# Mutational analysis of a minibinder against TrmO

Target, tRNA (N6-threonylcarbamoyladenosine(37)-N6)-methyltransferase TrmO from Bacteroidota: MKLRYFFYFTFLFAMLNSIVYSQTMDSIVSYSPIGVFHTYYTSFTGAPRQGIQNPNTKGTIEIFDDYKEGLKYLSAFEYIIVLYHFNEVSGWDETIQPPGSDQSQEYGVFATRSPRRPNPIGFSIVKLEKIENGVLYVSGIDAFDNSPIIDIKPYLPSIDCIKSVQNNNAEVKFGHHDELFLNDSSFYR

Starting binder, 87 residues: MSEKTKKEAEEFKEELEKNAEKFAKDPEALKKFLERLKEIVKEFKKMSPGEAIKEVKDDLDWALMGFFLKIRNNEELKEILREYVKN

Folding the sequences together gives this model.
Amino acid sequence: MKLRYFFYFTFLFAMLNSIVYSQTMDSIVSYSPIGVFHTYYTSFTGAPRQGIQNPNTKGTIEIFDDYKEGLKYLSAFEYIIVLYHFNEVSGWDETIQPPGSDQSQEYGVFATRSPRRPNPIGFSIVKLEKIENGVLYVSGIDAFDNSPIIDIKPYLPSIDCIKSVQNNNAEVKFGHHDELFLNDSSFYR
Amino acid sequence: MSEKTKKEAEEFKEELEKNAEKFAKDPEALKKFLERLKEIVKEFKKMSPGEAIKEVKDDLDWALMGFFLKIRNNEELKEILREYVKN
């Protein structure tokens, strides 16, 4: 009788440990690309900072066949949000000193838009010129060629355009966003 | 802008489209084509008001981006286009 209860408790304990282990192993979040950015920019050529301010910068986004139906009615929007992977970045920094910032201060990576971050996700608002056969023709871009596309959303001014005096003051004080393009002299060899 | 300028721009777009496979196989032919384009755009800038030349140049730049997409698997040819755009 006591031995029967011992086996029930040991079995229950092993089963609970298996459940906890399974949940820990499921903590990784991963995404499959839905497409690819085609641009003139590489780590050797560099890319313009703040591509949206340079409307002559052109590129295409090739959407993979499995996802093309997701483009239906996207052309109703002149501007879209593109989430992509910084394919040319390895490693990250906990703090950075952006070029346009106060030289005596380092900022946490999450208070910047540095590509050298734990998950090197790029965020760009681009102008959508046209969609043709699952290819988006976009301008105002600053992404590197062959960057995998994670997601696309419409730009919604009523939600995405938020005025804040505090944010404006911080942006001035910290410097403008400085994407750390991989265009320093070490990449032009 | 003159009708001659618009006609030359359309002829370049047609030549690029018709010769896409030739340029894909002959990097030197592509380089020569791009040098011609560069010189023609220089001439357009001298002869035309800024708004009109901007529209013609924009159309040509989109045609080149369409070609860049077609050669996306050819790094040698992509580099030729990158050098052109950089200048």

The site on the target comprised strand residues, including H38, K58–T60, E62, E129, V135 and Y137, and loop residues, including T39–T42 and D145. The binder met it with helix 3, helix 4 and the loop between them. All structures were computed, and each effect came from comparing modelled interfaces rather than from measurement. Each mutant was built on the running best and compared with it.

## M47→V/D61→E/G66→D

M47→V/D61→E/G66→D was predicted to be beneficial and became the running best. On binder helix 3, D61 had only packed against target K58, whereas the longer E61 also formed a salt bridge with it. G66 had made no stable contact, but D66 hydrogen-bonded to target Y137. Binder loop position 47 had no consistent target contact as either residue. The new polar interactions plausibly explained the gain, although no single mutation could be credited.

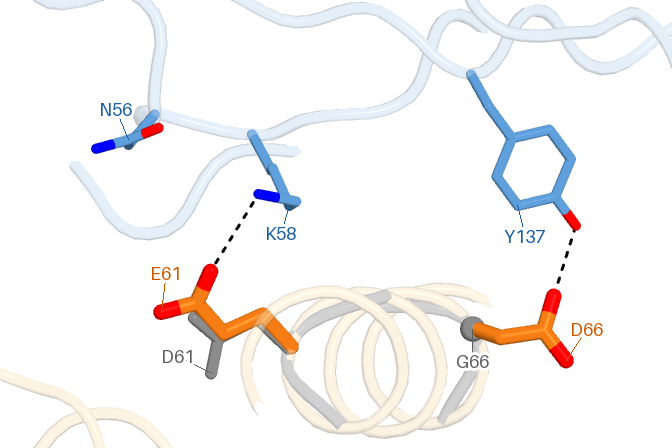
Binder mutations D61→E and G66→D with target N56, K58 and Y137; in the close-ups, old side chains are gray, new ones orange and target residues blue. Throughout, dashed lines are the polar contacts of just the one model drawn; the discussion ignores those that don't recur across predictions.

## M65→Q

For M65→Q, in helix 3, the predicted effect was deleterious. Methionine had lain against target Y40, K58, G59 and T60, with its backbone hydrogen-bonded to Y40. Glutamine hydrogen-bonded to Y40 and the K58 backbone but stopped packing on G59 and T60. The polar bonds apparently did not repay the loss of a flexible, nonpolar side chain spread across the strand.

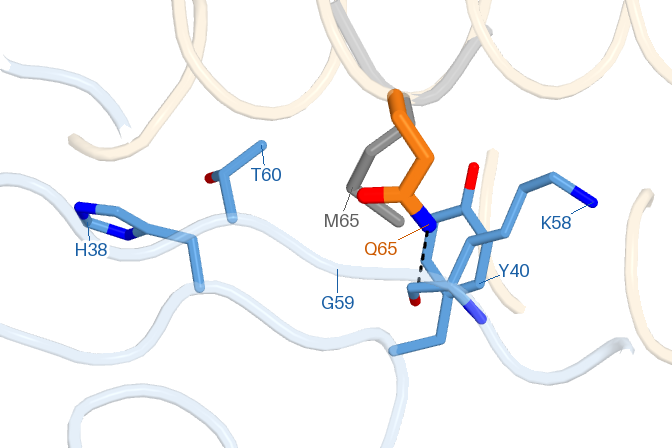
Binder M65→Q with target H38, Y40, K58, G59 and T60.

## L81→Y

L81→Y, in helix 4, was predicted to be strongly deleterious. Tyrosine packed against target Y40 as leucine had, but binder R82 lost its hydrogen bond to the Y40 backbone. The larger ring may have disturbed the fit of helix 4 against this target loop.

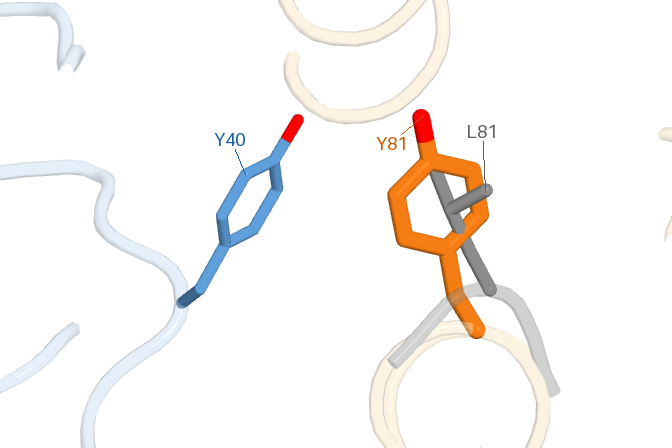
Binder L81→Y with target Y40.

## F68→M

The helix 3 mutation F68→M was deleterious in the prediction. The phenylalanine ring had spanned target H38, T39, Y40 and D145, while methionine reached only Y40. The hydrogen bond from the binder M65 backbone to Y40 also disappeared. A broad, rigid ring seemed to cover this patch better than a narrow hydrophobic chain.

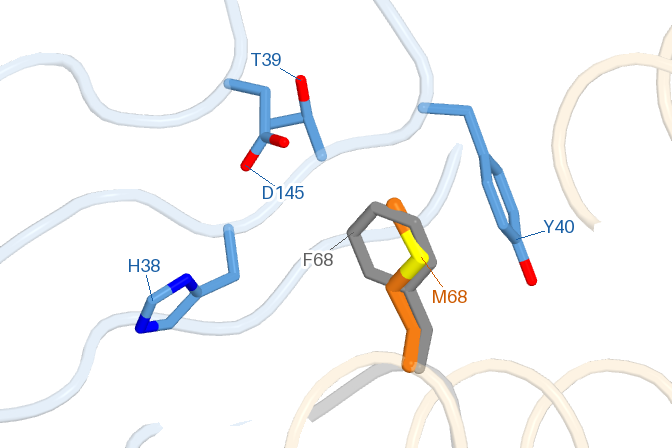
Binder F68→M with target H38, T39, Y40 and D145.

## W62→V

W62→V, also in helix 3, was predicted to be deleterious. Tryptophan had covered target K58, E129, Y137 and V138, whereas valine only grazed K130 and Y137. Binder D58 also lost its salt bridge to target K58, and binder M65 lost both its packing and its hydrogen bond with target Y40. The large indole therefore probably helped seat the helix as well as supplying contacts of its own.

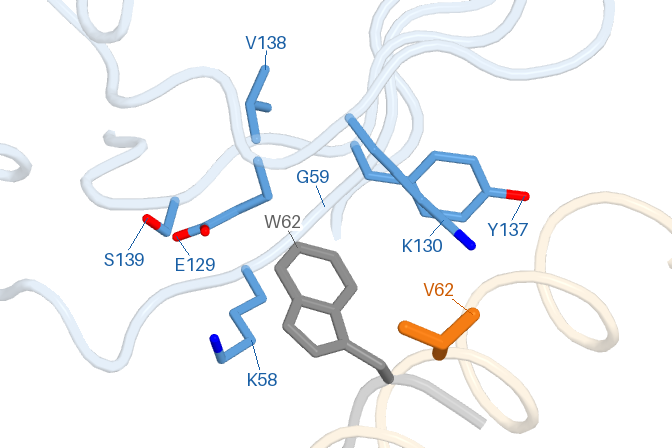
Binder W62→V with target K58, G59, E129, K130, Y137, V138 and S139.

## L81→Q

With L81→Q, the predicted effect was strongly deleterious. Leucine had rested against target Y40, but the mutant could not be placed reliably on the target, leaving its contacts unknown. Glutamine is close to leucine in size, so its polar amide was a likely cause. Together with the tyrosine mutant, this suggested that both shape and nonpolar character mattered here.

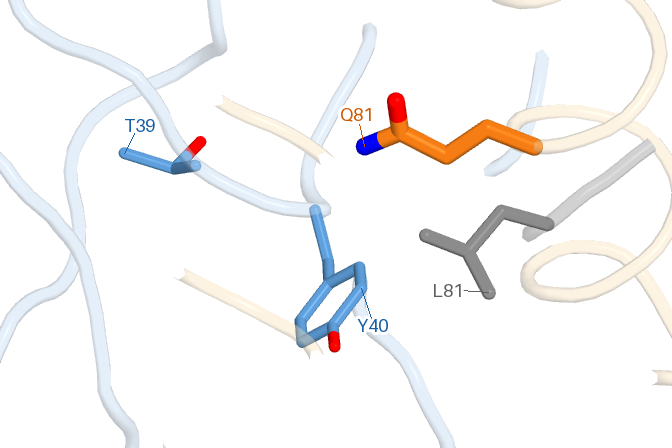
Binder L81→Q with target T39 and Y40.

## K78→L

K78→L was predicted to be highly deleterious. From helix 4, lysine had formed a salt bridge with target D145, which leucine cannot do, and the mutant had no dependable binding pose. The positive charge may have been especially useful because binder E75 also lay near D145, where the two acids would repel.

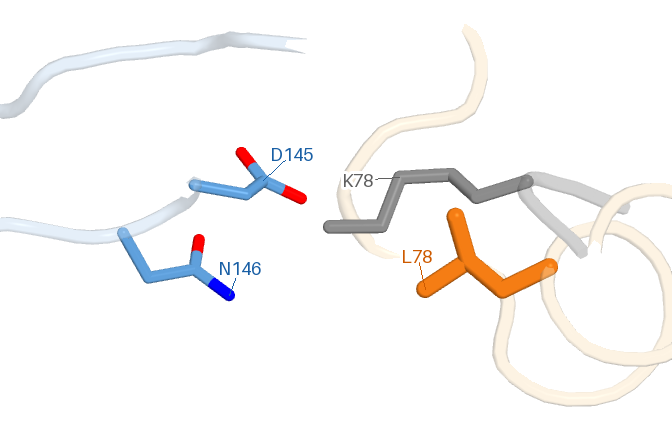
Binder K78→L, overlaid on the earlier design's pose, with target D145 and N146.

## L64→N/R72→P/L81→V

The combination L64→N/R72→P/L81→V was strongly deleterious in the prediction, and its position on the target was uncertain. Binder L64 had brushed target Y40 and L81 had packed against it, while R72 had lain on target H38 and formed a salt bridge with target E62. The mutations made the first position polar, shortened the second, and removed the charge from the third while constraining its loop. Their effects could not be separated.

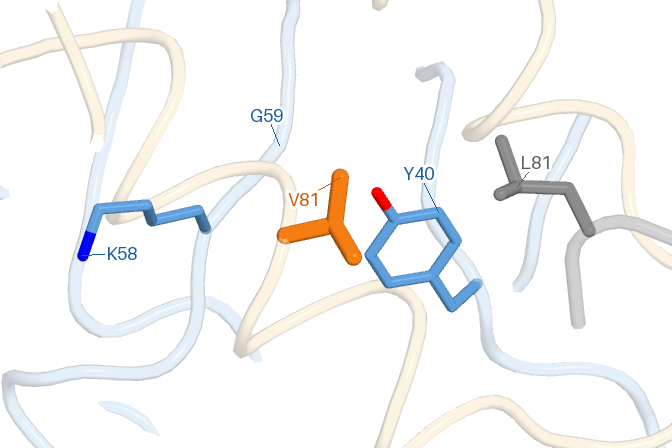
Binder L81→V, overlaid on the earlier design's pose, with target Y40, K58 and G59.

## R72→Y

R72→Y, in the loop between helices 3 and 4, was predicted to be strongly deleterious. Tyrosine kept the packing on target H38 but lost arginine's packing and salt bridge with target E62. The binder shifted, separating its F68 from target H38 and its L81 from target Y40. The charge pair thus appeared to hold the binder in register, which ring contact alone did not do.

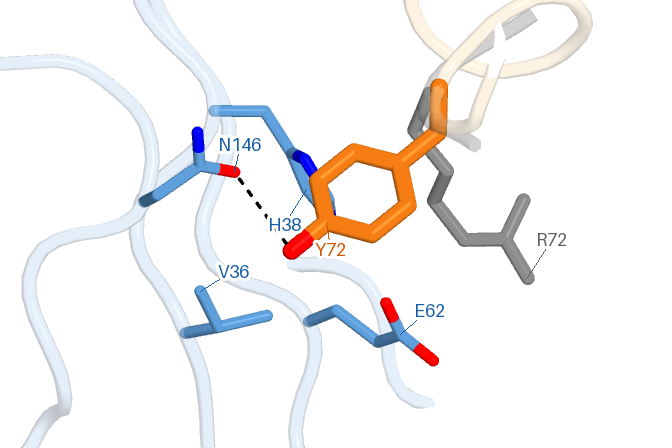
Binder R72→Y with target V36, H38, E62 and N146.

## D58→E/D66→R/L81→Y

For D58→E/D66→R/L81→Y, the prediction was a large deleterious effect. Binder E58 kept the salt bridge to target K58 but approached the similarly charged target E129. R66 packed on target Y137 without the aspartate's hydrogen bond, and brought a positive charge near target K130. Y81 still contacted target Y40, and binder E75 gained a hydrogen bond to target N146. Since L81→Y had been strongly deleterious alone, the two like-charge pairs were not needed to explain the result.

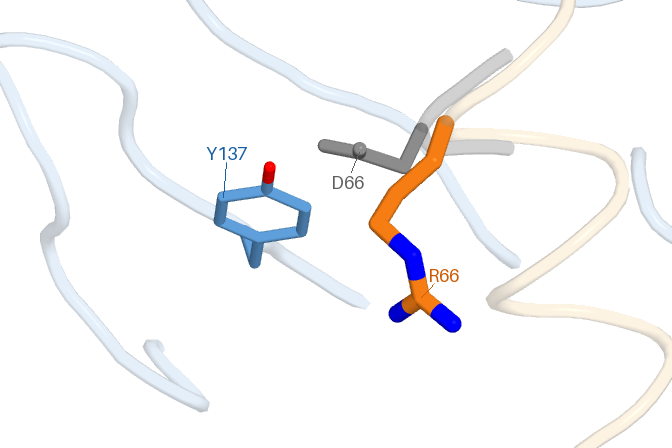
Binder D66→R with target Y137.

## W62→H/F68→M/K78→E

W62→H/F68→M/K78→E was predicted to be highly deleterious and gave no credible arrangement of the complex. It shrank the binder ring covering target K58 and Y137, removed the ring spanning target H38 to Y40, and replaced the salt-bridge partner of target D145 with an acid. F68→M had already been deleterious alone, and the other two mutations may have added to the loss.

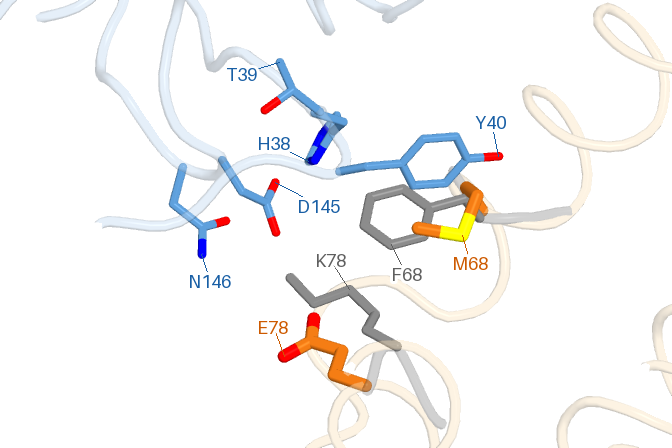
Binder F68→M and K78→E, overlaid on the earlier design's pose, with target H38, T39, Y40, D145 and N146.

## D58→N/E61→Q/L69→V

The predicted effect of D58→N/E61→Q/L69→V, all in helix 3, was deleterious. Both salt bridges to target K58 became hydrogen bonds, although Q61 still packed on K58 and gained packing and a hydrogen bond to the backbone at target F187. Binder V69 contacted target T60 instead of H38 and V135, which leucine had reached. Either the weaker attraction of neutral amides for lysine or the shorter hydrophobic side chain could have been responsible.

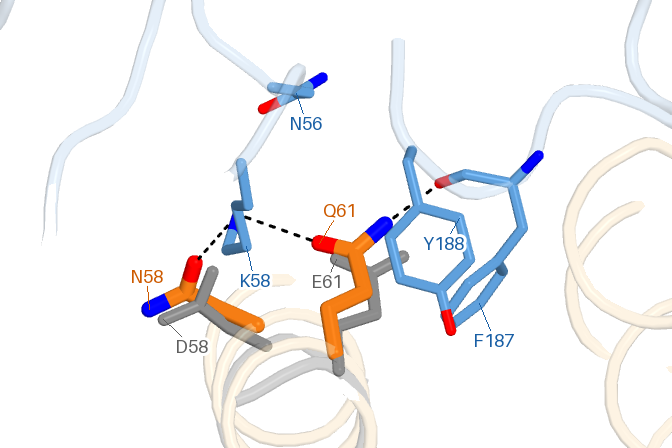
Binder E61→Q and D58→N with target N56, K58, F187 and Y188.

## K86→L

K86→L was predicted to be beneficial and was carried forward in the running best. Near the end of helix 4, lysine had made no lasting contact, whereas leucine packed against target Y40, Y41 and T45. A nonpolar side chain presumably suited the two tyrosine rings, extending the patch that binder L81 and V85 already formed around Y40.

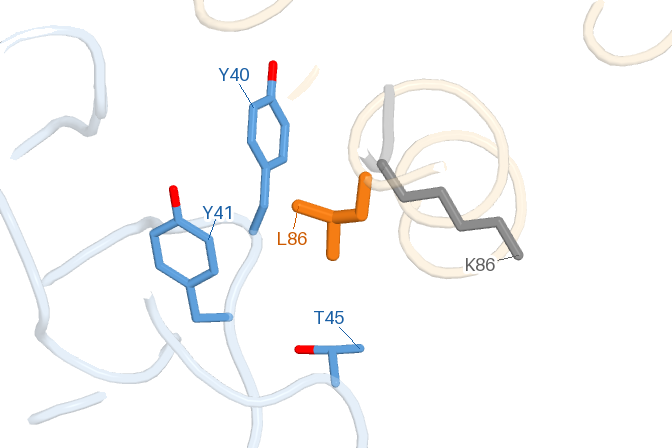
Binder K86→L with target Y40, Y41 and T45.

## I53→V

I53→V was predicted to be neutral and was not retained. Neither side chain at this helix 3 position contacted the target consistently, so removing one methyl group had little opportunity to alter the interface.

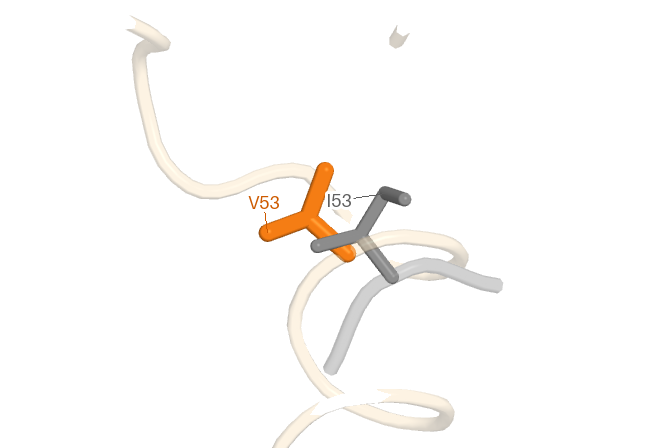
Binder I53→V, with no target residue near enough to be drawn.

## L64→I

For L64→I, in helix 3, the prediction was neutral, and leucine was kept. Both isomers made only glancing contact with target Y40, consistent with a peripheral position. Binder L81 no longer packed on Y40 in this model, and the contacts did not explain why that carried no evident cost.

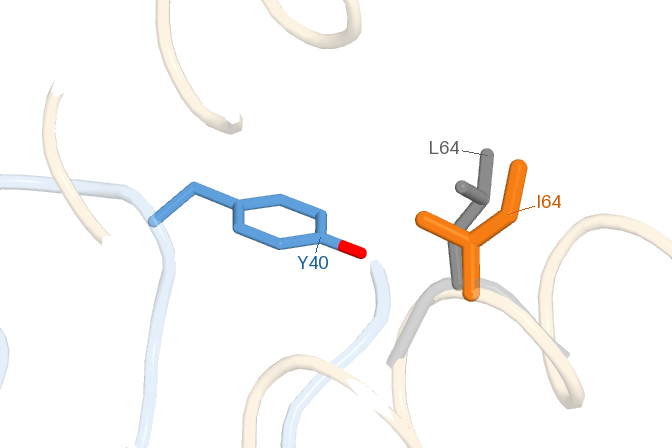
Binder L64→I with target Y40.

## E14→K/L81→F/E83→K

E14→K/L81→F/E83→K was deleterious in the prediction. Binder positions 14, in helix 1, and 83, in helix 4, had no stable target contact before or after. F81 packed on target Y40 as leucine had, while binder F68 lost target H38 and binder M65 gained packing on target K58. The result agreed with a poor fit for rings at position 81, but an indirect effect of the charge reversals could not be excluded.

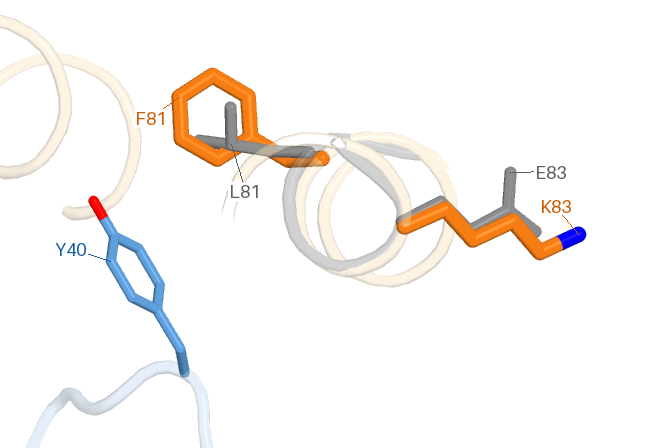
Binder L81→F and E83→K with target Y40.

## M65→N

M65→N was predicted to be deleterious. Asparagine kept the hydrogen bond from its backbone to target Y40, added one to the backbone of target K58, and packed on K58 and G59. However, it gave up methionine's packing on target Y40 and T60, and binder F68 lost target H38. As with glutamine, an amide appeared to be a poor exchange for nonpolar coverage.

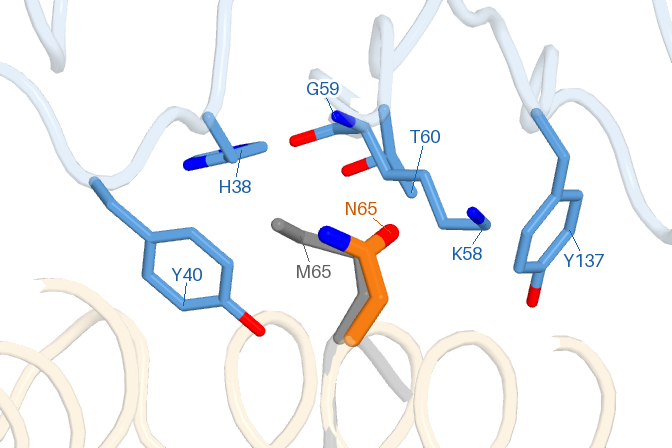
Binder M65→N with target H38, Y40, K58, G59, T60 and Y137.

## K78→H/L81→V/V85→F

K78→H/L81→V/V85→F, all in helix 4, had a strongly deleterious predicted effect, with no trustworthy pose for the mutant. Histidine, shorter and mostly uncharged, was unlikely to preserve lysine's salt bridge to target D145. The other mutations shrank one side chain that had packed on target Y40 and enlarged another. Any of the three could have contributed.

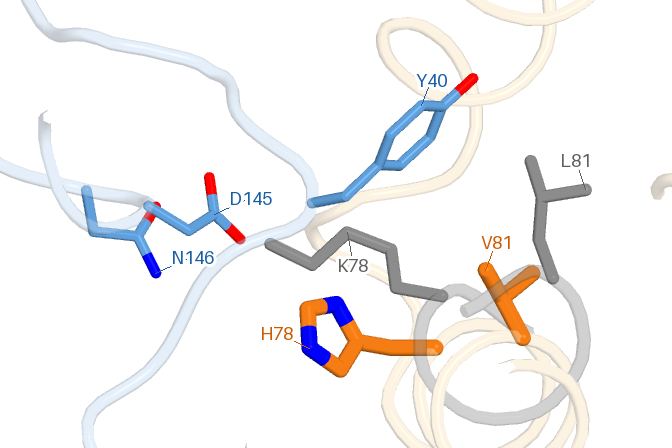
Binder K78→H and L81→V, overlaid on the earlier design's pose, with target Y40, D145 and N146.

## Final design and interface preferences

The best design overall carried M47→V/D61→E/G66→D/K86→L. It was predicted to be far better than the starting binder, with a confidently modelled interface.

Final sequence: MSEKTKKEAEEFKEELEKNAEKFAKDPEALKKFLERLKEIVKEFKKVSPGEAIKEVKDDLEWALMDFFLKIRNNEELKEILREYVLN

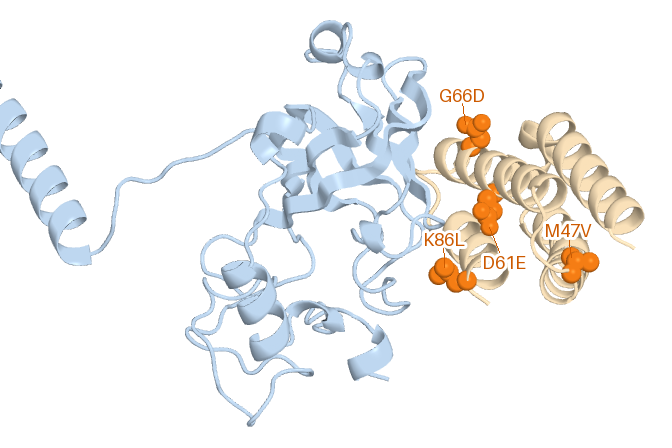
The whole final complex, with the target in pale blue, the binder in pale orange and side chains that differ from the start as orange spheres.

The predictions favored a largely nonpolar center. On binder helix 3, this meant a large aromatic at 62 over target K58 and Y137, methionine at 65 across target Y40, G59 and T60, and phenylalanine at 68 against target H38 to Y40. On helix 4, it meant leucine at 81 beside target Y40 and another at 86 reaching Y40, Y41 and T45. Binder L69 and V85 completed this surface but were never mutated alone.

Around the center, the predictions favored complementary charges, most clearly binder R72 against target E62 and binder K78 against target D145. Binder R82 also paired with D145 but was not tested. Acids at binder 58 and 61 for target K58, and at 66 for target Y137, were supported only by combined mutants. Binder positions 53 and 64 tolerated conservative changes. The predictions argued against replacing the rings at 62 and 68 with smaller side chains, placing amides at 65, putting aromatic or polar residues at 81, and removing the positive charge at 72 or 78.